A binder for this thioesterase site has to cover exposed nonpolar side chains while accommodating the charges and backbone groups among them, on a surface made mostly of loops and strands. Every structure and binding effect described here is predicted by computation rather than measured.

Target sequence: MENLYFDYVLRTRYGETDQMGVIYYGNYPQYLELGRVEWLRSLGISYKEMEKEGVMLPVVSLHIDYKKPAFYDELITIRTQLKELPSSKITFDYQIINEKGEVISTANTTLVFVDVNTWRPVRCPQRILAAIQQKMKS

Starting minibinder: SAVEEAFERIVERLVKAFRRIKDEEELREFFEEWREVVFDEDDGVTDEEMEERFEEVYEAFKNPDQLEVAALLFILAFFPTEEYAELARRRLQ

A model of the two together, with the target as the first chain:
């Protein structure tokens, strides 16, 4: 797979930290969600439009490796990358990168395309697959 | 929280989906579709383990008043994120 990634930058907040000023690890899934939402948006695809077309994208697996702490009021980069072309599943790899350029966490999520009414798995919508393939040509 | 809201939406969708499923055979087809997408041989989930998970879901599915229980058990079977599993287990107590 060609290197299809998107960097989303956010600033951590005090409410996301413990008493030592370290970001509570329970906030990391939220950061990953922001990364993949913006990854899709960079291709012109929003979750809201997918739902209007009758498709949802629930998470079925999530793995996070914590390497170094993050601190409040820091800029962190959520680097989101497509692992392989989607089928009924779409899989993302993530790096969370601090201001020093250090990778502080890595992660992987797998999501399944489902019909919103039947909750049955479906293949990746053709519009989404086409957008991914068009980006790969660039 | 956003996680709890997402969880509640999944539960509501699963209950709605279960109401559309007519019988045990259709529920098995639904279960098998999810199994084929979510798991492979390397995940270590055996036929016997999946049958046990199916039987738990089916036992609740048979009672229309227990479709939420069936949905929670389905989430435990296929959506094994730590947060969803904890939320599901708390509601099943």
């Amino acid at each position: 797979m060609e290197n299809l990634y998107f960097d989303y930058v956010l600033r951590t907040r005090y409410g996301e930290t413990d008493q030592m000023g370290v970001i509570y690890y329970g906030n990391y899934p939220q950061y990953l969600e922001l990364g993949r939402v913006e990854w899709l948006r960079s291709l012109g695809i929003s979750y809201k439009e997918m739902e209007k077309e009758g498709v949802m994208l629930p998470v079925v697996s999530l793995h996070i490796d914590y390497k170094k702490p993050a601190f409040y009021d820091e800029l962190i980069t959520i680097r989101t990358q497509l692992k392989e072309l989607p089928s009924s599943k779409i899989t993302f790899d993530y790096q969370i990168i601090n201001e020093k350029g250090e990778v502080i966490s890595t992660a992987n999520t797998t999501l399944v395309f489902v019909d919103v009414n039947t909750w049955r798995p479906v293949r990746c919508p053709q519009r989404i697959l086409a957008a991914i393939q068009q980006k790969m040509k660039s | 929280s956003a996680v709890e809201e997402a969880f509640e939406r999944i539960v509501e969708r699963l209950v709605k989906a279960f109401r559309r499923i007519k019988d045990e055979e259709e529920l098995r087809e639904f279960f098998e579709e999810w199994r084929e997408v979510v798991f492979d041989e390397d995940d270590g989930v055996t036929d016997e383990e999946m049958e046990e998970r199916f039987e738990e879901v089916y036992e609740a599915f048979k009672n229309p008043d227990q479709l939420e229980v069936a949905a929670l058990l389905f989430i435990l079977a296929f959506f094994p994120t730590e947060e969803y599993a904890e939320l599901a287990r708390r509601r099943l107590q």

In the starting design, binder helices 1 and 2 surround target Trp119. Binder Trp34 lies against target Val112, Val114, Trp119 and Pro121 and hydrogen-bonds to the Trp119 backbone, with binder Val37 packed alongside. Each candidate is made from, and compared with, the best design so far, called the baseline.

The first candidate changes isoleucine 10 to alanine in helix 1, where the isoleucine rests on target Trp119. It is inferior by the score. Alanine still reaches the tryptophan but probably buries less nonpolar surface.

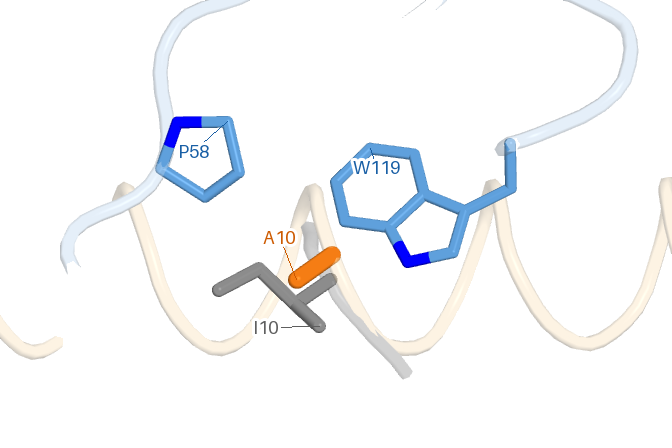
Isoleucine 10 to alanine beside target Pro58 and Trp119, with the old side chain gray, the new one orange and target residues blue. These views use one predicted model apiece and draw its polar contacts as dashes; the discussion ignores those that don't recur across predictions.

Glutamate 12 to aspartate and arginine 90 to glutamate alter helix 1 and helix 5 residues that lack lasting target contacts. Predicted binding is essentially unchanged. Neither new residue engages the target, although binder Arg13 now leans on target Val116.

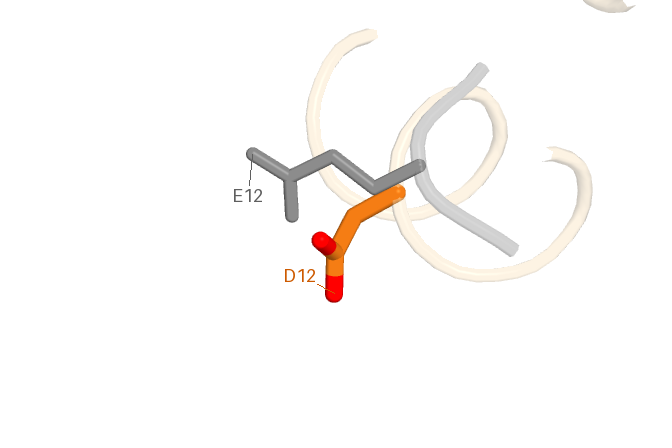
Glutamate 12 to aspartate, with no target residue near enough to draw.

Arginine 9 to valine removes a helix 1 salt bridge with target Glu51, while threonine 81 to serine alters a loop residue that grazes target Val59 and Leu62. This candidate is superior by the score and becomes the baseline. Val9 only brushes target Met56, as Ser81 does target Val60 and Ser61, but binder Val3 and Pro80 gain contacts with target Pro29 and Ser61, respectively, while some packing elsewhere is lost. The binder may settle more favorably, though neither replacement can be credited alone.

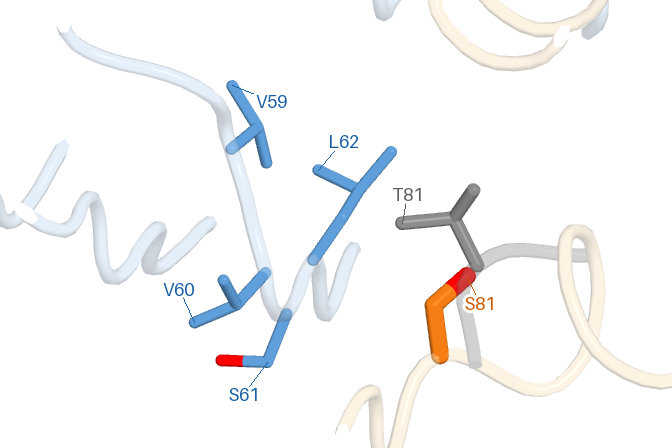
Threonine 81 to serine beside target Val59, Val60, Ser61 and Leu62.

Leucine 14 to glutamate in helix 1 accompanies phenylalanine 30 to valine in helix 2. Both original residues touch target Trp119, and the phenylalanine also meets target Arg120. A far weaker binder is expected. Neither new residue holds a contact and the binder shifts position, plausibly because the nonpolar cover around the tryptophan is dismantled.

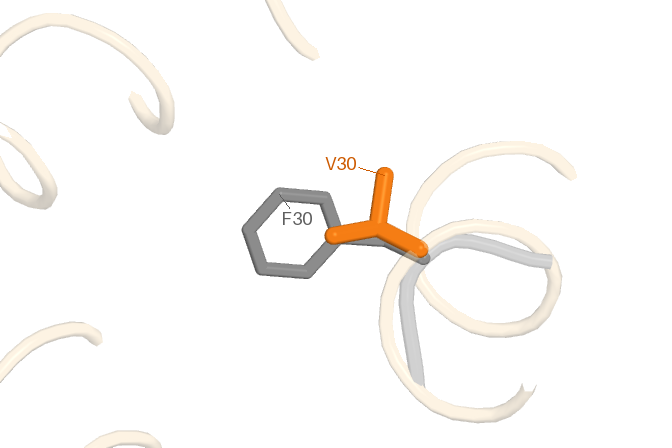
Phenylalanine 30 to valine, with the old binder overlaid on the new pose and no target residue near enough to draw.

Phenylalanine 30 to tyrosine and phenylalanine 79 to tyrosine add hydroxyls to the ring against target Trp119 and Arg120 and to a loop ring against target Val60. By the score, the pair is inferior. Both rings keep their packing and hydrogen-bond to target Trp119, Tyr30 to its backbone, but binder Ile10 leaves that tryptophan and binder Arg13 leaves target Met56. The new bonds may not repay the disturbed packing.

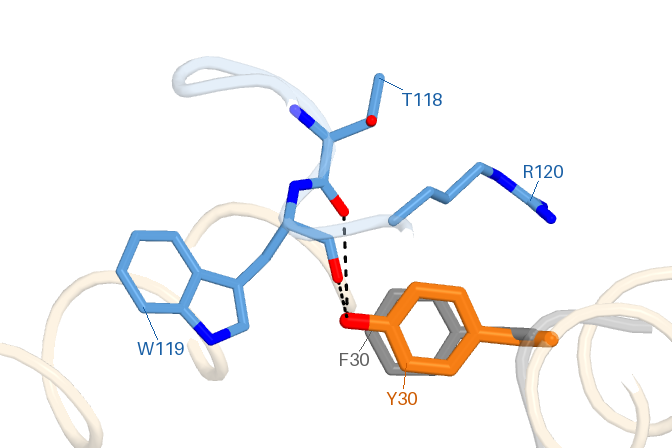
Phenylalanine 30 to tyrosine beside target Thr118, Trp119 and Arg120.

Phenylalanine 30 to alanine removes the same helix 2 ring, and glutamate 33 to lysine replaces a neighbor that touches target Pro121 and forms a salt bridge with target Arg120. The result is far inferior by the score. Ala30 scarcely reaches the arginine, and Lys33 retains only the proline contact. Lost packing and charge repulsion could both contribute.

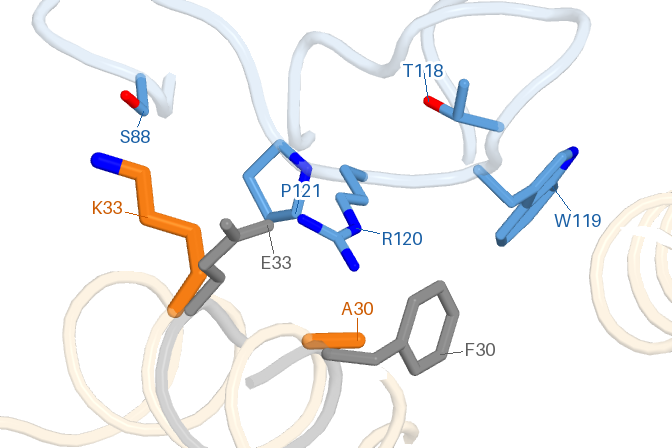
Glutamate 33 to lysine and phenylalanine 30 to alanine near target Trp119, Arg120 and Pro121.

In helix 1, arginine 13 to leucine is paired with alanine 17 to leucine. The arginine lies across target Met56 and Trp119, while the alanine skims target Asn117 through Trp119. This candidate is expected to be a much weaker binder. Both leucines meet the tryptophan and Leu13 keeps the methionine contact, but losses elsewhere include the salt bridge from binder Glu26 to target Arg120. Removed charge, added bulk or both may be responsible.

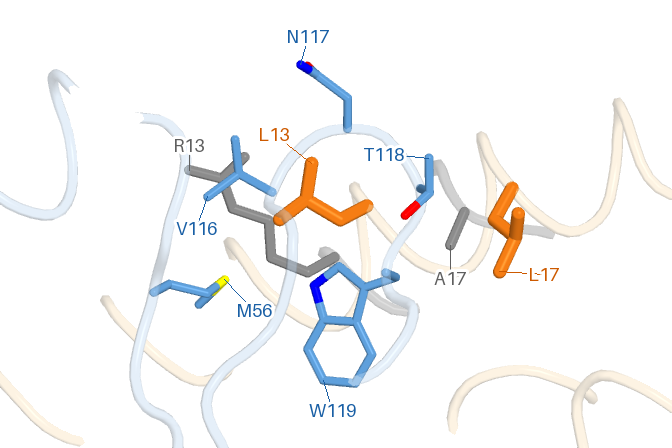
Arginine 13 to leucine and alanine 17 to leucine near target Met56 and Val116 through Trp119.

Arginine 20 to tyrosine changes a helix 1 residue resting on target Asn117. The score is about level. Tyrosine finds no steady partner, suggesting that the original contact contributes little.

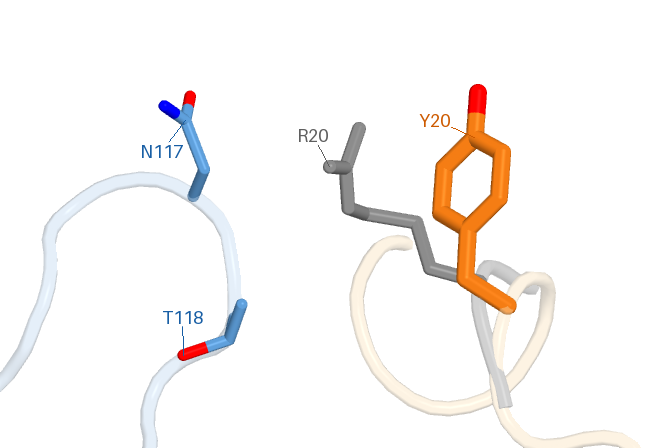
Arginine 20 to tyrosine near target Asn117 and Thr118.

Another candidate combines glutamate 33 to methionine, at the contact with target Arg120 and Pro121, and phenylalanine 79 to tyrosine, against target Val60. Weaker binding is expected. Met33 preserves the packing without the salt bridge, and Tyr79 adds a hydrogen bond to target Trp119. The missing charge pair is a plausible cause, though it is not isolated here.

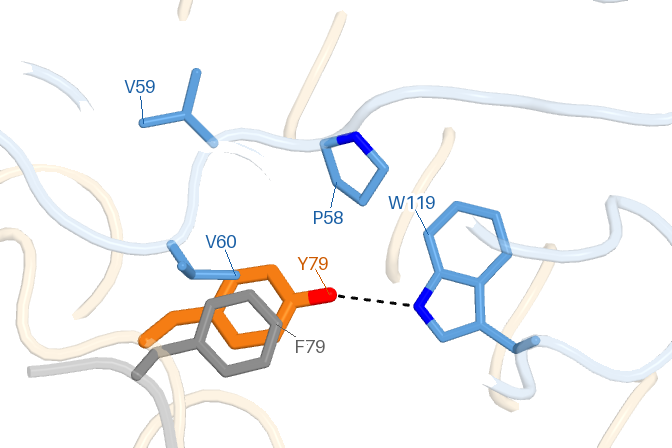
Phenylalanine 79 to tyrosine beside target Pro58, Val59, Val60 and Trp119.

Alanine 17 to valine enlarges the side chain that skims target Asn117 through Trp119. It proves inferior by the score. Valine presses on target Thr118 and Trp119, while binder Arg20 trades packing on target Asn117 for a hydrogen bond to its backbone. As the earlier leucine also hints, room beside this loop may be limited.

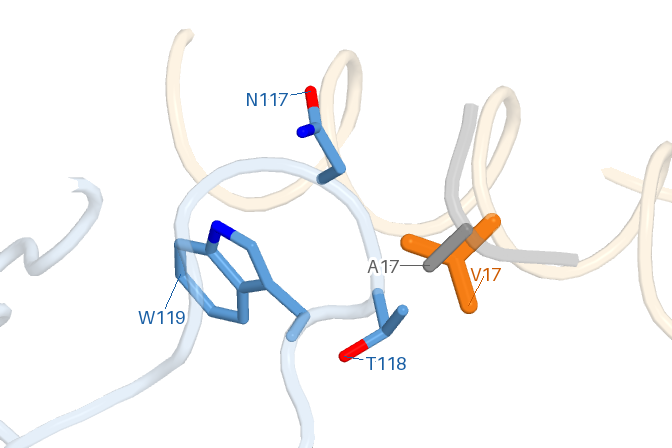
Alanine 17 to valine beside target Asn117, Thr118 and Trp119.

Serine 81 to valine revisits the loop position that lightly touches target Val60 and Ser61. The candidate is expected to be a stronger binder and becomes the baseline, retaining Val9. Val81 fits against target Val60, Ser61 and Leu62, and binder Tyr84 gains a hydrogen bond to the target Val59 backbone. A nonpolar side chain probably suits this strand better than the hydroxyl-bearing serine or threonine.

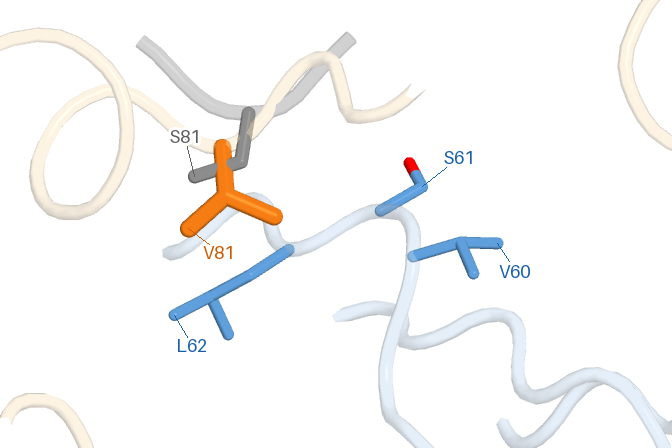
Serine 81 to valine beside target Val60, Ser61 and Leu62.

Glutamate 56 to lysine reverses a helix 3 charge that has no stable target partner. Expected binding stays about the same, presumably because lysine also remains outside the interface.

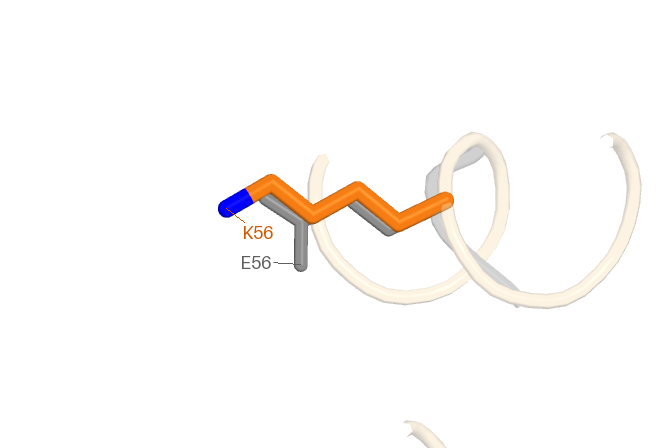
Glutamate 56 to lysine, with no target residue near enough to draw.

Phenylalanine 79 to tyrosine is now made alone, at the contact with target Val60. It is comparable to the baseline by the score. The ring keeps its packing and hydrogen-bonds to target Trp119, perhaps just repaying the cost of taking the hydroxyl out of water. This points to Tyr30 and Met33 as the liabilities in the earlier pairs, although their baseline differs.

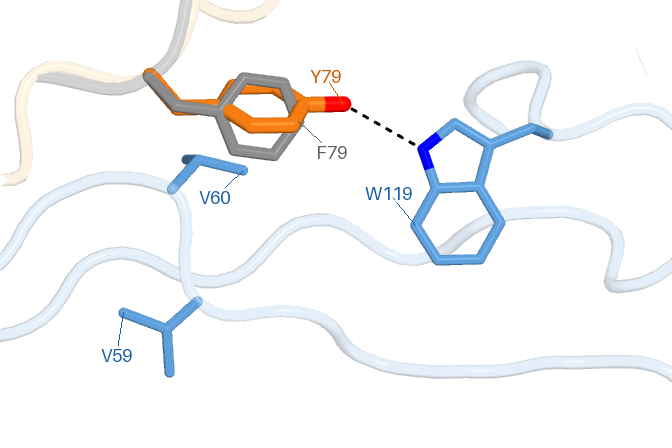
Phenylalanine 79 to tyrosine beside target Val59, Val60 and Trp119.

Aspartate 42 to glutamate, at a loop position without steady target contact, is combined with phenylalanine 79 to tyrosine against target Val60. No clear change in binding is predicted. Glu42 stays unengaged, and Tyr79 repeats its hydrogen bond without evident benefit.

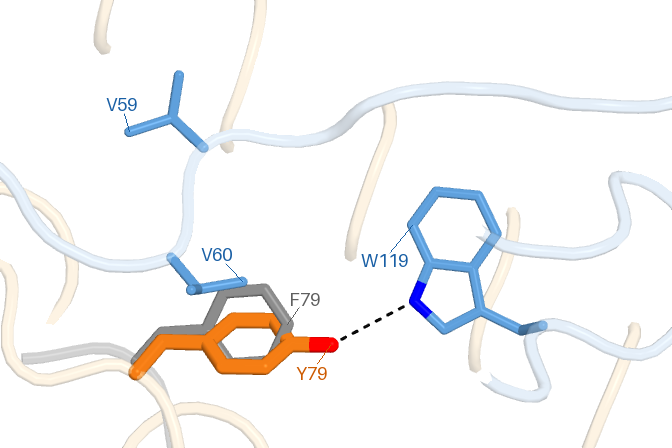
Phenylalanine 79 to tyrosine with target Val59, Val60 and Trp119.

Glutamate 41 to proline alters the adjacent loop residue, also free of lasting target contact. The candidate roughly matches the baseline by the score. Proline gains no contact, and the loop appears to tolerate its rigidity.

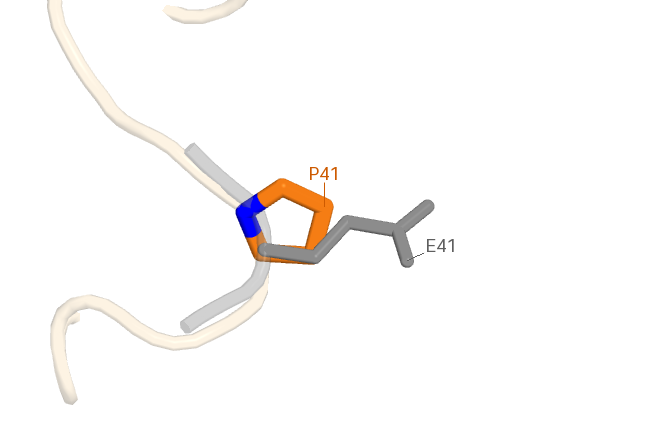
Glutamate 41 to proline, with no target residue near enough to draw.

Arginine 13 to isoleucine replaces a side chain that covers target Met56 and Trp119 and, in this baseline, hydrogen-bonds to the target Val116 backbone. A much weaker binder is expected. Isoleucine keeps the packing but loses that bond, and binder Tyr84 loses its bond to target Val59. Nonpolar contact alone seems insufficient here.

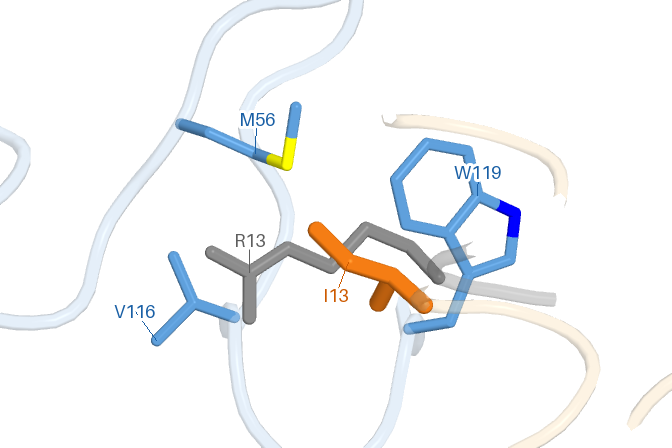
Arginine 13 to isoleucine beside target Met56, Val116 and Trp119.

Arginine 13 to lysine acts on the same contacts. By the score, little changes. Lysine lies on target Met56 and Trp119 without the backbone bond, so a long, flexible, positive side chain probably matters more than that bond.

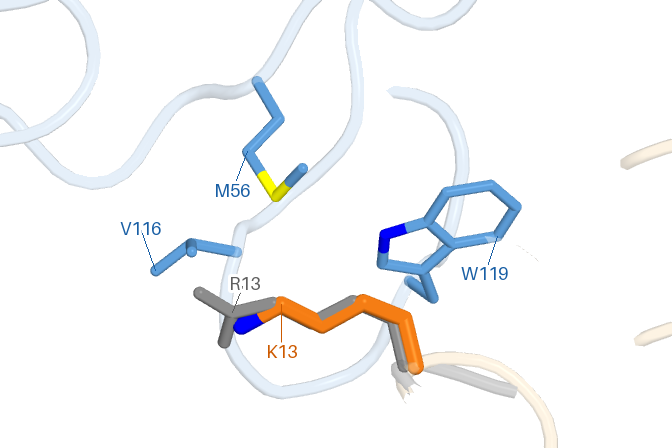
Arginine 13 to lysine beside target Met56, Val116 and Trp119.

Glutamate 33 to aspartate shortens the acid paired with target Arg120. Binding is expected to be similar. The salt bridge survives, suggesting that charge counts for more than length here.

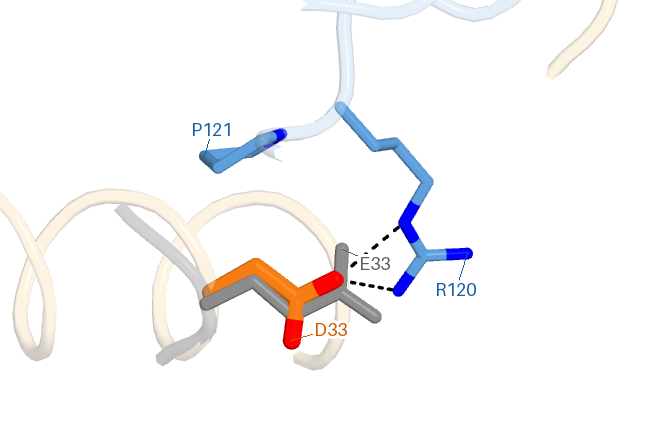
Glutamate 33 to aspartate beside target Arg120 and Pro121.

Tyrosine 84 to glutamine changes the helix 5 residue that hydrogen-bonds to the target Val59 backbone. This candidate is inferior by the score. Glutamine only grazes that valine, probably lacking the reach and rigidity to maintain the bond.

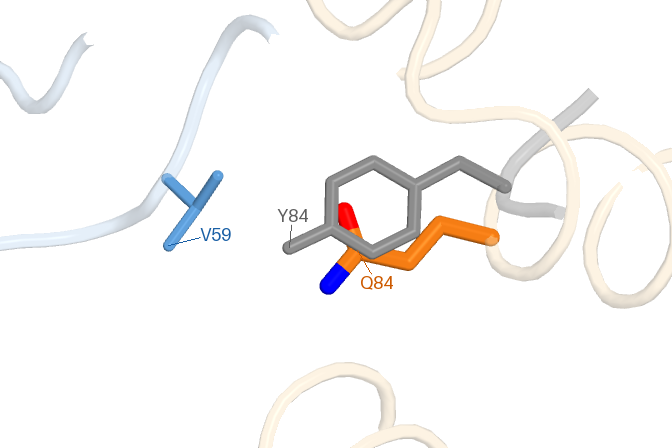
Tyrosine 84 to glutamine beside target Val59.

The best design overall carries arginine 9 to valine and threonine 81 to valine, the latter by way of serine. It is expected to be a far stronger binder than the start, and its interface is predicted with confidence.

Final sequence: SAVEEAFEVIVERLVKAFRRIKDEEELREFFEEWREVVFDEDDGVTDEEMEERFEEVYEAFKNPDQLEVAALLFILAFFPVEEYAELARRRLQ

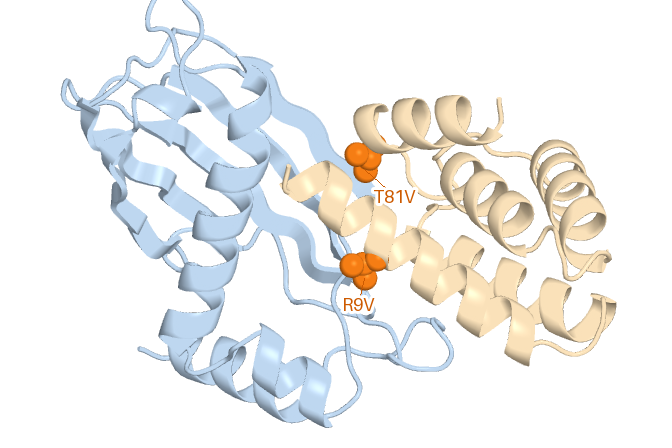
The final complex, with the target pale blue, the binder pale orange and side chains that differ from the start as orange spheres.

The predictions favor a nonpolar enclosure for target Trp119 and its surroundings, built from binder Ile10, Leu14 and Phe30, with a small alanine at position 17. Binder Trp34 and Val37 add packing and backbone hydrogen bonds, though no replacement tests them. Binder position 13 does best with arginine or lysine, and position 33 with an acid that joins Glu26 in pairing with target Arg120. Along target Val59 through Leu62, the favored binder residues are valine at 81, tyrosine at 84 and either phenylalanine or tyrosine at 79, while the salt bridge from binder position 9 appears dispensable. The predictions argue against shrinking the enclosure or making it polar, enlarging position 17, placing a branched nonpolar residue at 13, or giving up the negative charge at 33.